# Minibinder design against an MmcQ/YjbR family DNA-binding protein

Target, an MmcQ/YjbR family DNA-binding protein: MTNQRESILRYAAENFGTTPEYLWKSTPDAAVLRHRENDKWYGLLTNIPAEKLGLPSGRTVHILNVKCSPLETGSLLQKAGIFPAYHMNKTHWVTVLLDGTMPEPELFWLLEESYSLSNGNQFS

Starting binder: MTKKERLELFKKEWLRITKDLDNIIANLKAMRKHLKPNSPAAIKILKMEREYEDIADDLDQIYAMEMLENEDN

Predicted starting complex, target first:
């Protein structure tokens, strides 16, 4: 498999200047991607049991939660590797499986959209 | 009350307040559509829309914080 978690972390550092934040002792691999200027989260990387996404049980999977427009959530959920948001508002967030199912350019596009929405100026 | 039961109650209350915020924002948008663009009242309502959107974002973060704190991994 690919190391898409590391690709996301590198992309966020290089393009947004983000240093990931690890806020939980109980889930030490959970990393918050925070917008520097307004402290809003635009990404949450973590590891969860596969069955939490409705996948066959028995392993842990890497995921990325990203913010999306409520108008786009329905179409995004039709894509392979995108799931209803885990531990986030399902109207405004989706969960992306980081197992190689989604090509990296599309992952980066989703991350860019989430970052832009978190900047506070994209509402109509 | 078990941890599972407590978290389900927390989730239920969080879902209710996020729905209420979505409704407030939608209603503010509907009010603004009846105003002249760029009028002082329309500008004030737009500012209120953004303030409520910020509160909703903070609630999403609070929910994630609590749910990850109680993750069983």
């Amino acid at each position: 498999m690919t190391n898409q978690r590391e690709s996301i972390l590198r992309y966020a550092a290089e393009n947004f200047g983000t240093t990931p934040e690890y806020l939980w002792k109980s889930t030490p691999d959970a990393a918050v991607l925070r917008h520097r200027e307004n402290d809003k989260w635009y990404g949450l990387l973590t590891n969860i049991p596969a069955e939490k996404l409705g996948l066959p049980s028995g392993r842990t999977v890497h995921i990325l939660n990203v913010k999306c427009s409520p108008l786009e959530t329905g179409s995004l959920l039709q894509k392979a590797g995108i799931f209803p948001a885990y531990h986030m508002n399902k109207t405004h967030w989706v969960t992306v499986l980081l197992d190689g199912t989604m090509p990296e350019p599309e992952l980066f596009w989703l991350l860019e959209e989430s970052y832009s929405l978190s900047n506070g100026n994209q509402f109509s | 009350m078990t941890k599972k039961e407590r978290l389900e109650l927390f989730k239920k209350e969080w879902l209710r307040i996020t729905k209420d915020l979505d409704n407030i924002i939608a209603n503010l948008k509907a009010m603004r559509k009846h105003l002249k663009p760029n009028s002082p009242a329309a500008i004030k309502i737009l500012k209120m829309e953004r303030e409520y959107e910020d509160i909703a974002d903070d609630l999403d973060q609070i929910y994630a914080m609590e749910m990850l704190e109680n993750e069983d991994n």

All structures here are predicted, and the binding outcomes are computed from their interfaces rather than measured.

## Binder helix 2 at target His87 and Asn89

Trial 1 makes D60Y and M67L in the binder's helix 2. Asp60 hydrogen bonds to target Asn89 and Trp93, and Met67 rests against target His87. Predicted binding is far weaker, and the binder can no longer be placed reliably. With no contacts to inspect, one can only suspect that bulky tyrosine fits poorly in the aspartate's polar site.

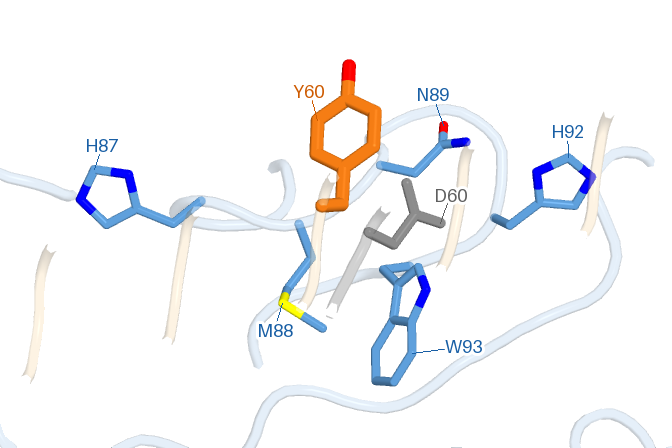
D60Y near target His87, Asn89 and Trp93, with the old side chain gray, the new one orange and target residues blue. The close-ups each come from a single predicted structure, whose polar contacts are dashed; some don't hold up in repeat predictions, and the text doesn't count them.

Trial 2 applies Y63M and M67T to the starting design, where Tyr63 lies against target His87 and Met88, and Met67 against His87. The design ranks worse. Thr67 still meets His87, but Met63 only grazes it, so losing the broad aromatic face is the likelier cost.

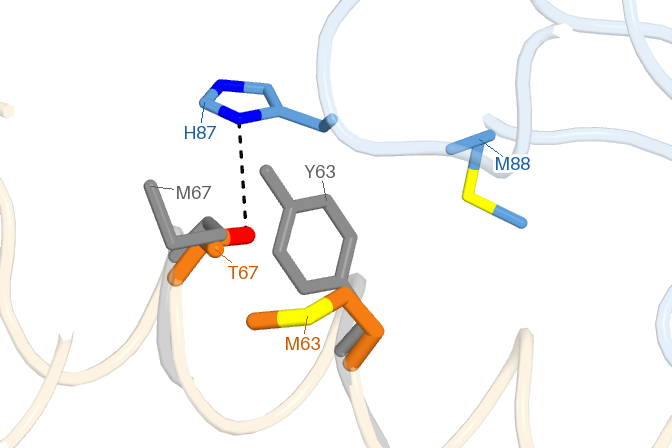
Y63M and M67T beside target His87 and Met88.

## Around target Trp41 and Trp24

Trial 3 makes Q61E, at a helix 2 glutamine that leans on target Trp41 and hydrogen bonds to its backbone. This ranks better and becomes the best design so far. Glu61 keeps both interactions, while target Lys40 gains a salt bridge to binder Asp57 and loses its bridge to Asp58 and a backbone hydrogen bond with Asp54. Added negative charge near that lysine, with little change in shape, may explain the gain.

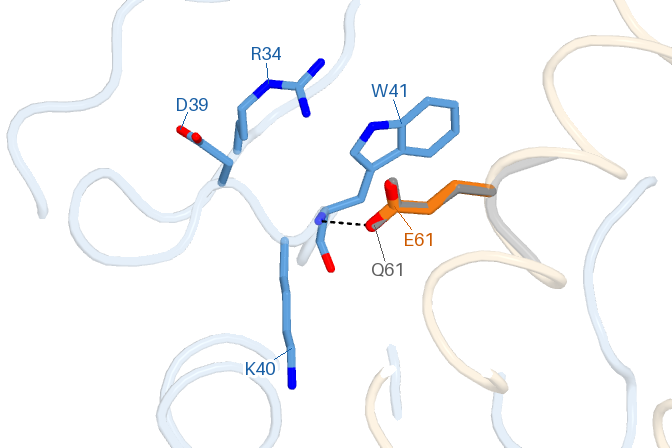
Q61E with target Arg34, Asp39, Lys40 and Trp41.

Trial 4 pairs A64L with M65K. Binder Ala64 sits against target Trp41 and Met88, while Met65 contacts target Trp24 and Trp41 and makes a backbone hydrogen bond with Trp24. The result is a far poorer predicted binder, with no dependable bound arrangement. Leucine may overfill a tight space, and a charged lysine may suit the tryptophan surface poorly.

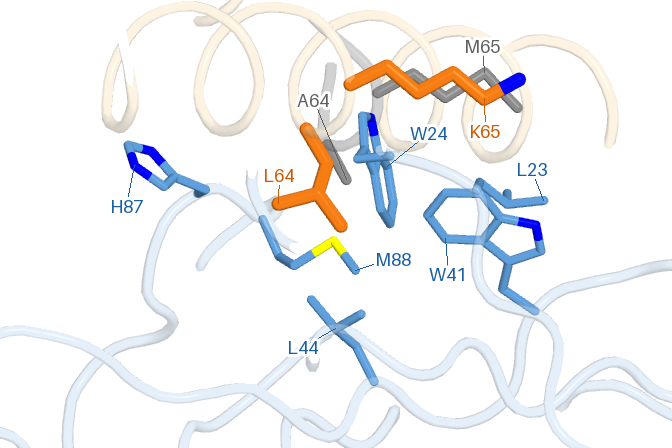
A64L and M65K among target Trp24, Trp41 and Met88.

Trial 5 combines M67T and E69R, at binder residues touching target His87 and Trp24 respectively. The ranking is essentially unchanged, and neither mutation is kept. Thr67 hydrogen bonds to His87, while Arg69 only brushes target Trp24 and Ser26. Neither methionine at 67 nor negative charge at 69 appears essential.

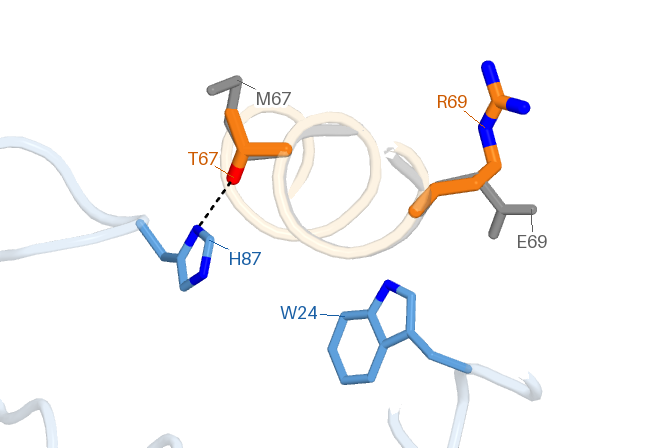
E69R and M67T with target Trp24 and His87.

Trial 6 makes E53L and A64G. Binder Glu53 just reaches target Asn121, and Ala64 nestles against target Trp41 and Met88. The predicted effect is neutral, so the pair is dropped. Leu53 finds no lasting partner, and Gly64 touches its surroundings only lightly. The alanine's methyl group seems dispensable, though a new hydrogen bond from binder Asp60 to target His92 could mask a loss.

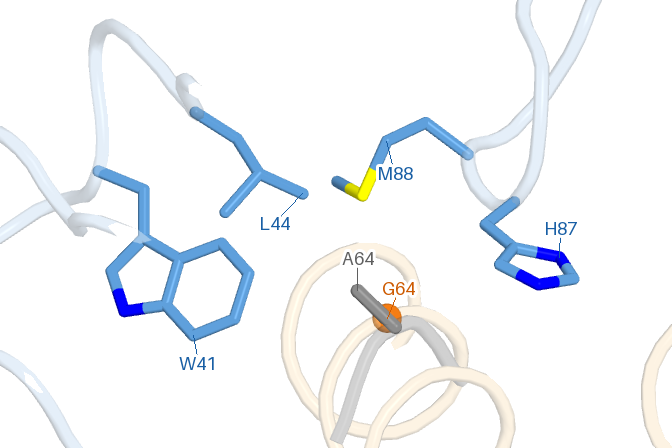
A64G among target Trp41, Leu44, His87 and Met88.

## The acidic residues of binder helix 2 and the tail

Trial 7 brings E61D and E71Y. Binder Glu61 bonds to the backbone of target Trp41; Glu71, in the tail after helix 2, contacts target Thr27 and hydrogen bonds to Tyr86 and His87. Predicted binding is weaker. Asp61 still touches Trp41 but loses the backbone bond, probably because it is too short. Tyr71 lies against His87, and binder Asp72 takes over the bonds to Tyr86 and His87. That compensation points toward position 61 as the cost, without proving it.

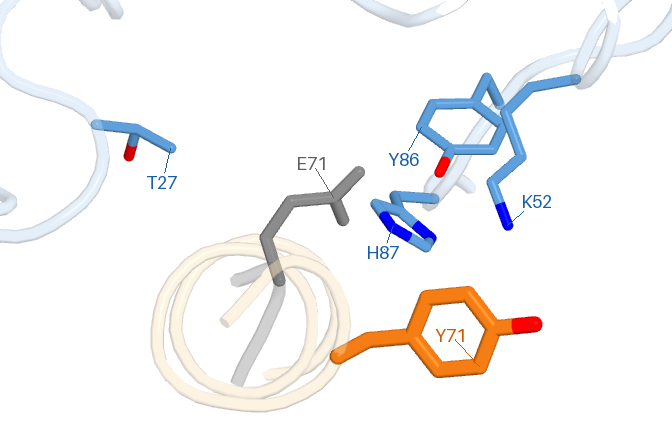
E71Y with target Thr27, Lys52, Tyr86 and His87.

Trial 8 makes D57G and D60P. Binder Asp57 forms salt bridges with target Lys40 and Lys67, and Asp60 bonds to target Asn89 and Trp93. The design ranks far worse, and its placement on the target becomes uncertain. Glycine and proline both destabilize helices, so damage to helix 2 may compound the loss of the carboxylates.

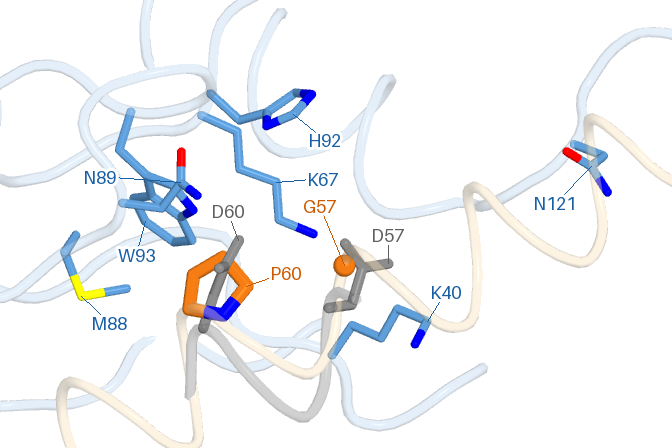
D60P and D57G with target Lys40, Lys67, Asn89 and Trp93.

## Along the target loop from Tyr86 to Asn89

Trial 9 makes L68W near the end of helix 2, where the leucine contacts target Trp24, Leu44 and His87. Predicted binding stays about level, and leucine remains. Trp68 additionally reaches target Thr46, Ile48 and Tyr86, but binder Met65 loses its packing against Trp24. The large ring may simply trade one contact for others.

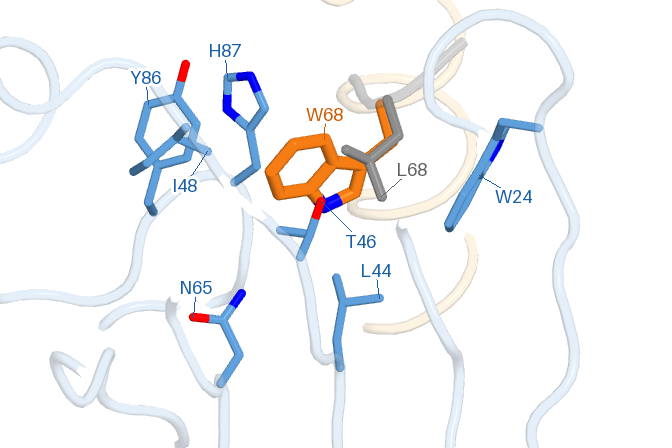
L68W among target Trp24, Leu44, Thr46, Ile48, Tyr86 and His87.

Trial 10 makes W14E in helix 1, where the tryptophan rests on target Asn89. It ranks about the same and is not carried forward. Glu14 and binder Thr18 now hydrogen bond to Asn89, while binder Asp60 shifts from Asn89 to target His92. This polar patch seems to accept alternative partners.

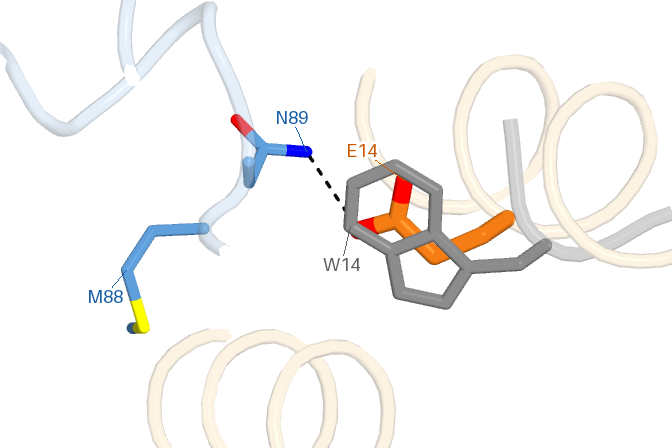
W14E beside target Met88 and Asn89.

Trial 11 joins M65G and E71F. Binder Met65 spans target Trp24 and Trp41, and Glu71 bonds to target Tyr86 and His87. There is no clear predicted effect, and the best design so far stands. Both new residues make only glancing contact, while binder Trp14 gains contact with target Met88 and Glu61 adds a hydrogen bond to Trp41. Either these gains compensate or the original side chains contribute little.

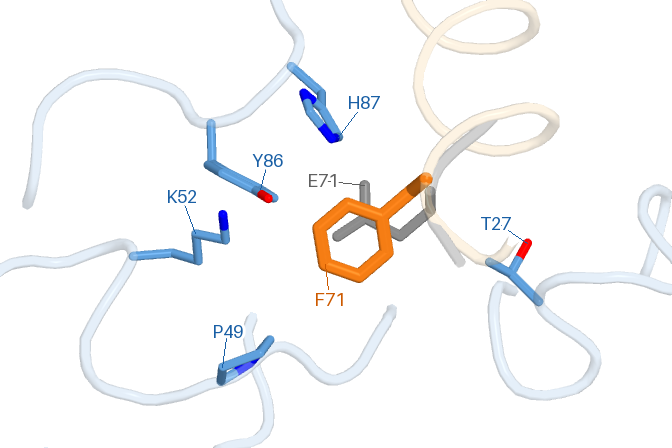
E71F with target Thr27, Lys52, Tyr86 and His87.

## The target's Trp24 loop and lysine pair

Trial 12 makes E69V, at a binder glutamate lying against target Trp24. The predicted effect is negative. Val69 hardly reaches Trp24 or Ser26, and binder Glu71 no longer nestles against target Tyr86. A short, branched, nonpolar residue may suit this helix end less well than a long polar one such as glutamate or arginine.

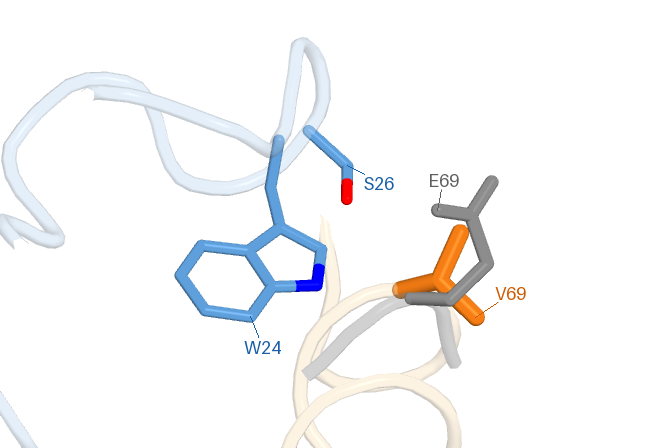
E69V beside target Trp24 and Ser26.

Trial 13 makes D57S, replacing the binder aspartate that bridges target Lys40 and Lys67. The design is a comparable predicted binder, so Asp57 stays. Ser57 hydrogen bonds to Lys67, binder Asp58 picks up the salt bridge to Lys40, and binder Glu53 meets target Phe123. Neighbouring acids apparently can cover for one another.

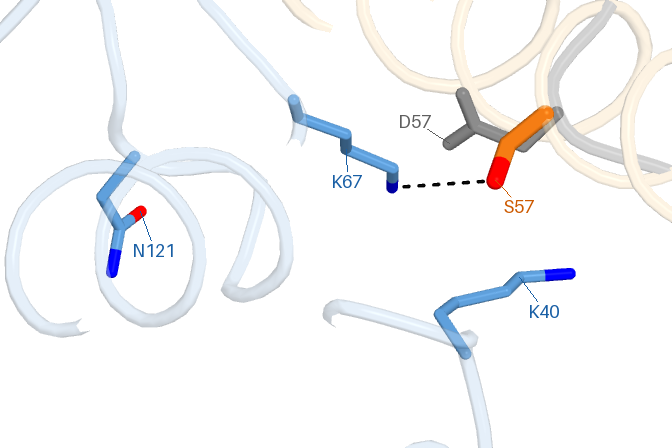
D57S with target Lys40, Lys67 and Asn121.

Trial 14 combines K29L and E69W. Lys29, in binder helix 1, has no consistent target contact, whereas Glu69 touches target Trp24. This design ranks worse. Trp69 still meets Trp24, but binder Glu71 loses contact with target Thr27. The result fits a preference for polar residues at 69, although K29L could also affect the binder's own fold.

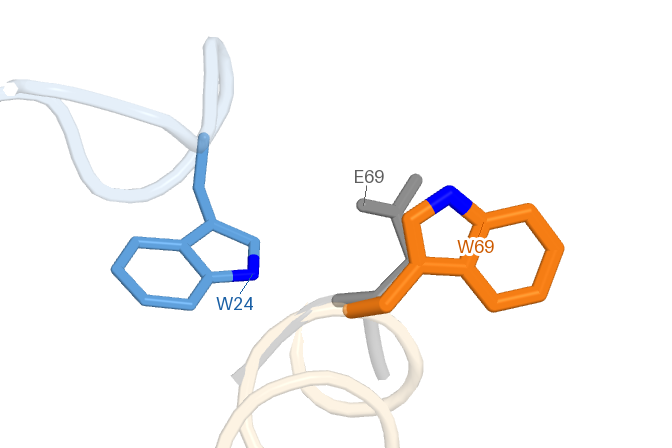
E69W beside target Trp24.

## Between the target's tryptophans and His87

Trial 15 makes Y63V and A64V. Binder Tyr63 covers target His87 and Met88, and Ala64 fits against target Trp41 and Met88. Predicted binding is much weaker. Val63 keeps only a faint touch on His87, Val64 contacts target Trp24 and His87 as well as alanine's partners, and binder Asp60 loses its bond to target Asn89. The extra contacts at 64 may reflect crowding, on top of the missing ring and valine's low helix propensity.

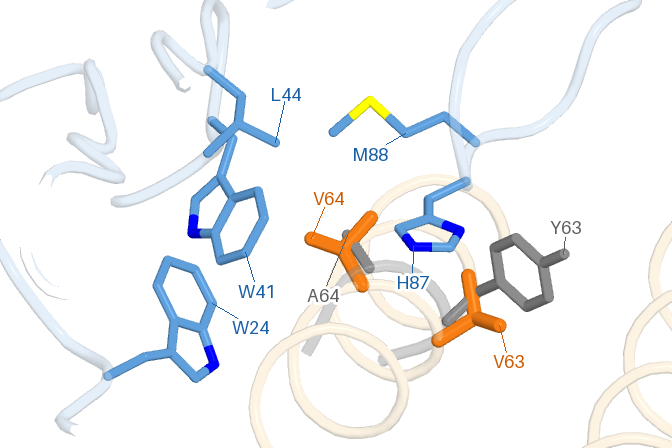
A64V and Y63V among target Trp24, Trp41, His87 and Met88.

Trial 16 pairs A56I with L68F. Binder Ala56 has no regular partner on the target, and Leu68 contacts target Trp24, Leu44 and His87. The result is a better predicted binder, and both mutations join Q61E in the best design so far. Ile56 reaches target His92, and Phe68 adds target Thr46 and Tyr86 to leucine's contacts, though binder Met65 again loses packing against Trp24. More buried nonpolar surface is a plausible reason, but either mutation could be responsible, and tryptophan's wider reach at 68 brings no such gain.

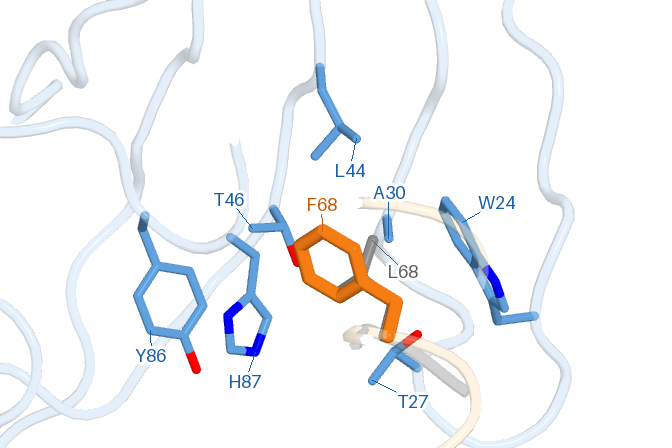
L68F among target Trp24, Leu44, Thr46, Tyr86 and His87.

Trial 17 makes E61Y and Y63W. Binder Glu61 bonds to the backbone of target Trp41, and Tyr63 lies on target His87 and Met88. The pair ranks worse. Both new residues preserve those contacts, and Tyr61 also lies against target Lys40, which loses its packing with binder Asp57. The contacts do not clearly explain the drop; lost charge or excess bulk could contribute.

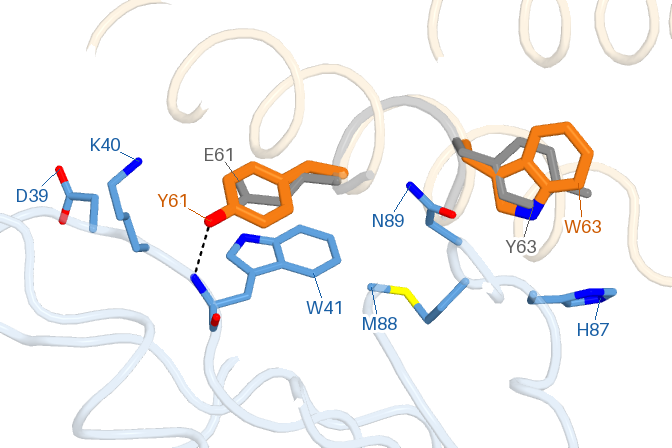
E61Y and Y63W with target Lys40, Trp41, His87 and Met88.

## The earlier turns of binder helix 2

Trial 18 makes E49M and E53S, at binder glutamates that have no stable contact with the target. Predicted binding is stronger, and both mutations are kept. Met49 and Ser53 settle against target Phe123, and Ser53 hydrogen bonds to target Gln122. Binder Ile25 and Leu46 also gather around Phe123, while Ile56 loses its contact with target His92. Replacing the charges with a flexible nonpolar side chain and a small polar one probably opens a pocket for the ring between the binder's helices.

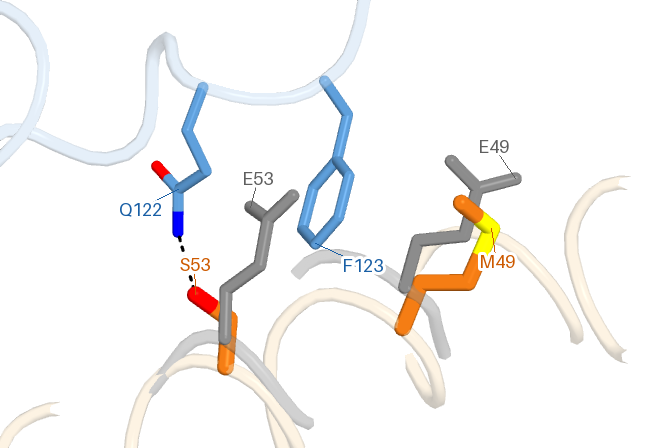
E53S and E49M with target Gln122 and Phe123.

## The whole interface

The best design overall carries E49M, E53S, A56I, Q61E and L68F. It ranks far better than the start, and its interface is predicted with confidence.

Final binder: MTKKERLELFKKEWLRITKDLDNIIANLKAMRKHLKPNSPAAIKILKMMREYSDIIDDLDEIYAMEMFENEDN

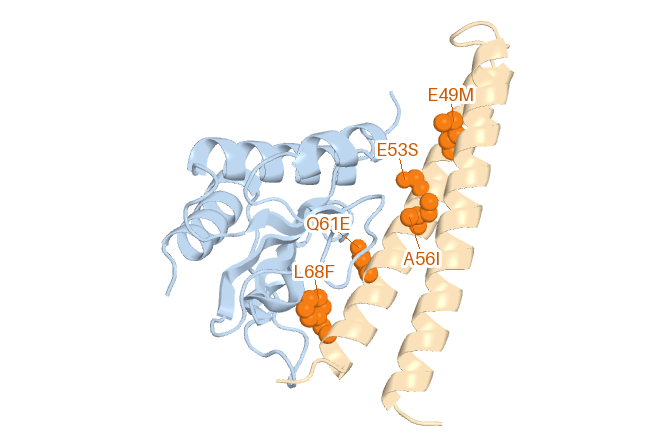
The final complex, with the target pale blue, the binder pale orange and side chains that differ from the start as orange spheres.

The predictions favor a helix that presents acids to the target's polar sites. Glutamate at binder position 61, the only improvement isolated by a single mutation, reaches the backbone of target Trp41 and brings charge near Lys40. Binder Asp57 pairs with target Lys40 and Lys67, though serine is tolerated. Asp60, facing target Asn89, is best retained, since both designs that replace it rank far worse, each with a second mutation.

For nonpolar contact, they favor tyrosine at 63 over target His87 and Met88, a very small residue at 64 against Trp41, and a large hydrophobic one at 68 beside Trp24, Leu44 and Tyr86, where phenylalanine paired with Ile56 does best. Binder Met49 and Ser53 together extend the interface to target Gln122 and Phe123. Position 69 appears to prefer a long polar side chain, while positions 14, 65, 67 and 71 each accept some substitution.

The predictions argue against valine at 69 and, less directly because the evidence comes from paired mutations, against tryptophan there, tyrosine or proline at 60, a shorter or aromatic residue at 61, replacing Tyr63, and anything larger than alanine at 64.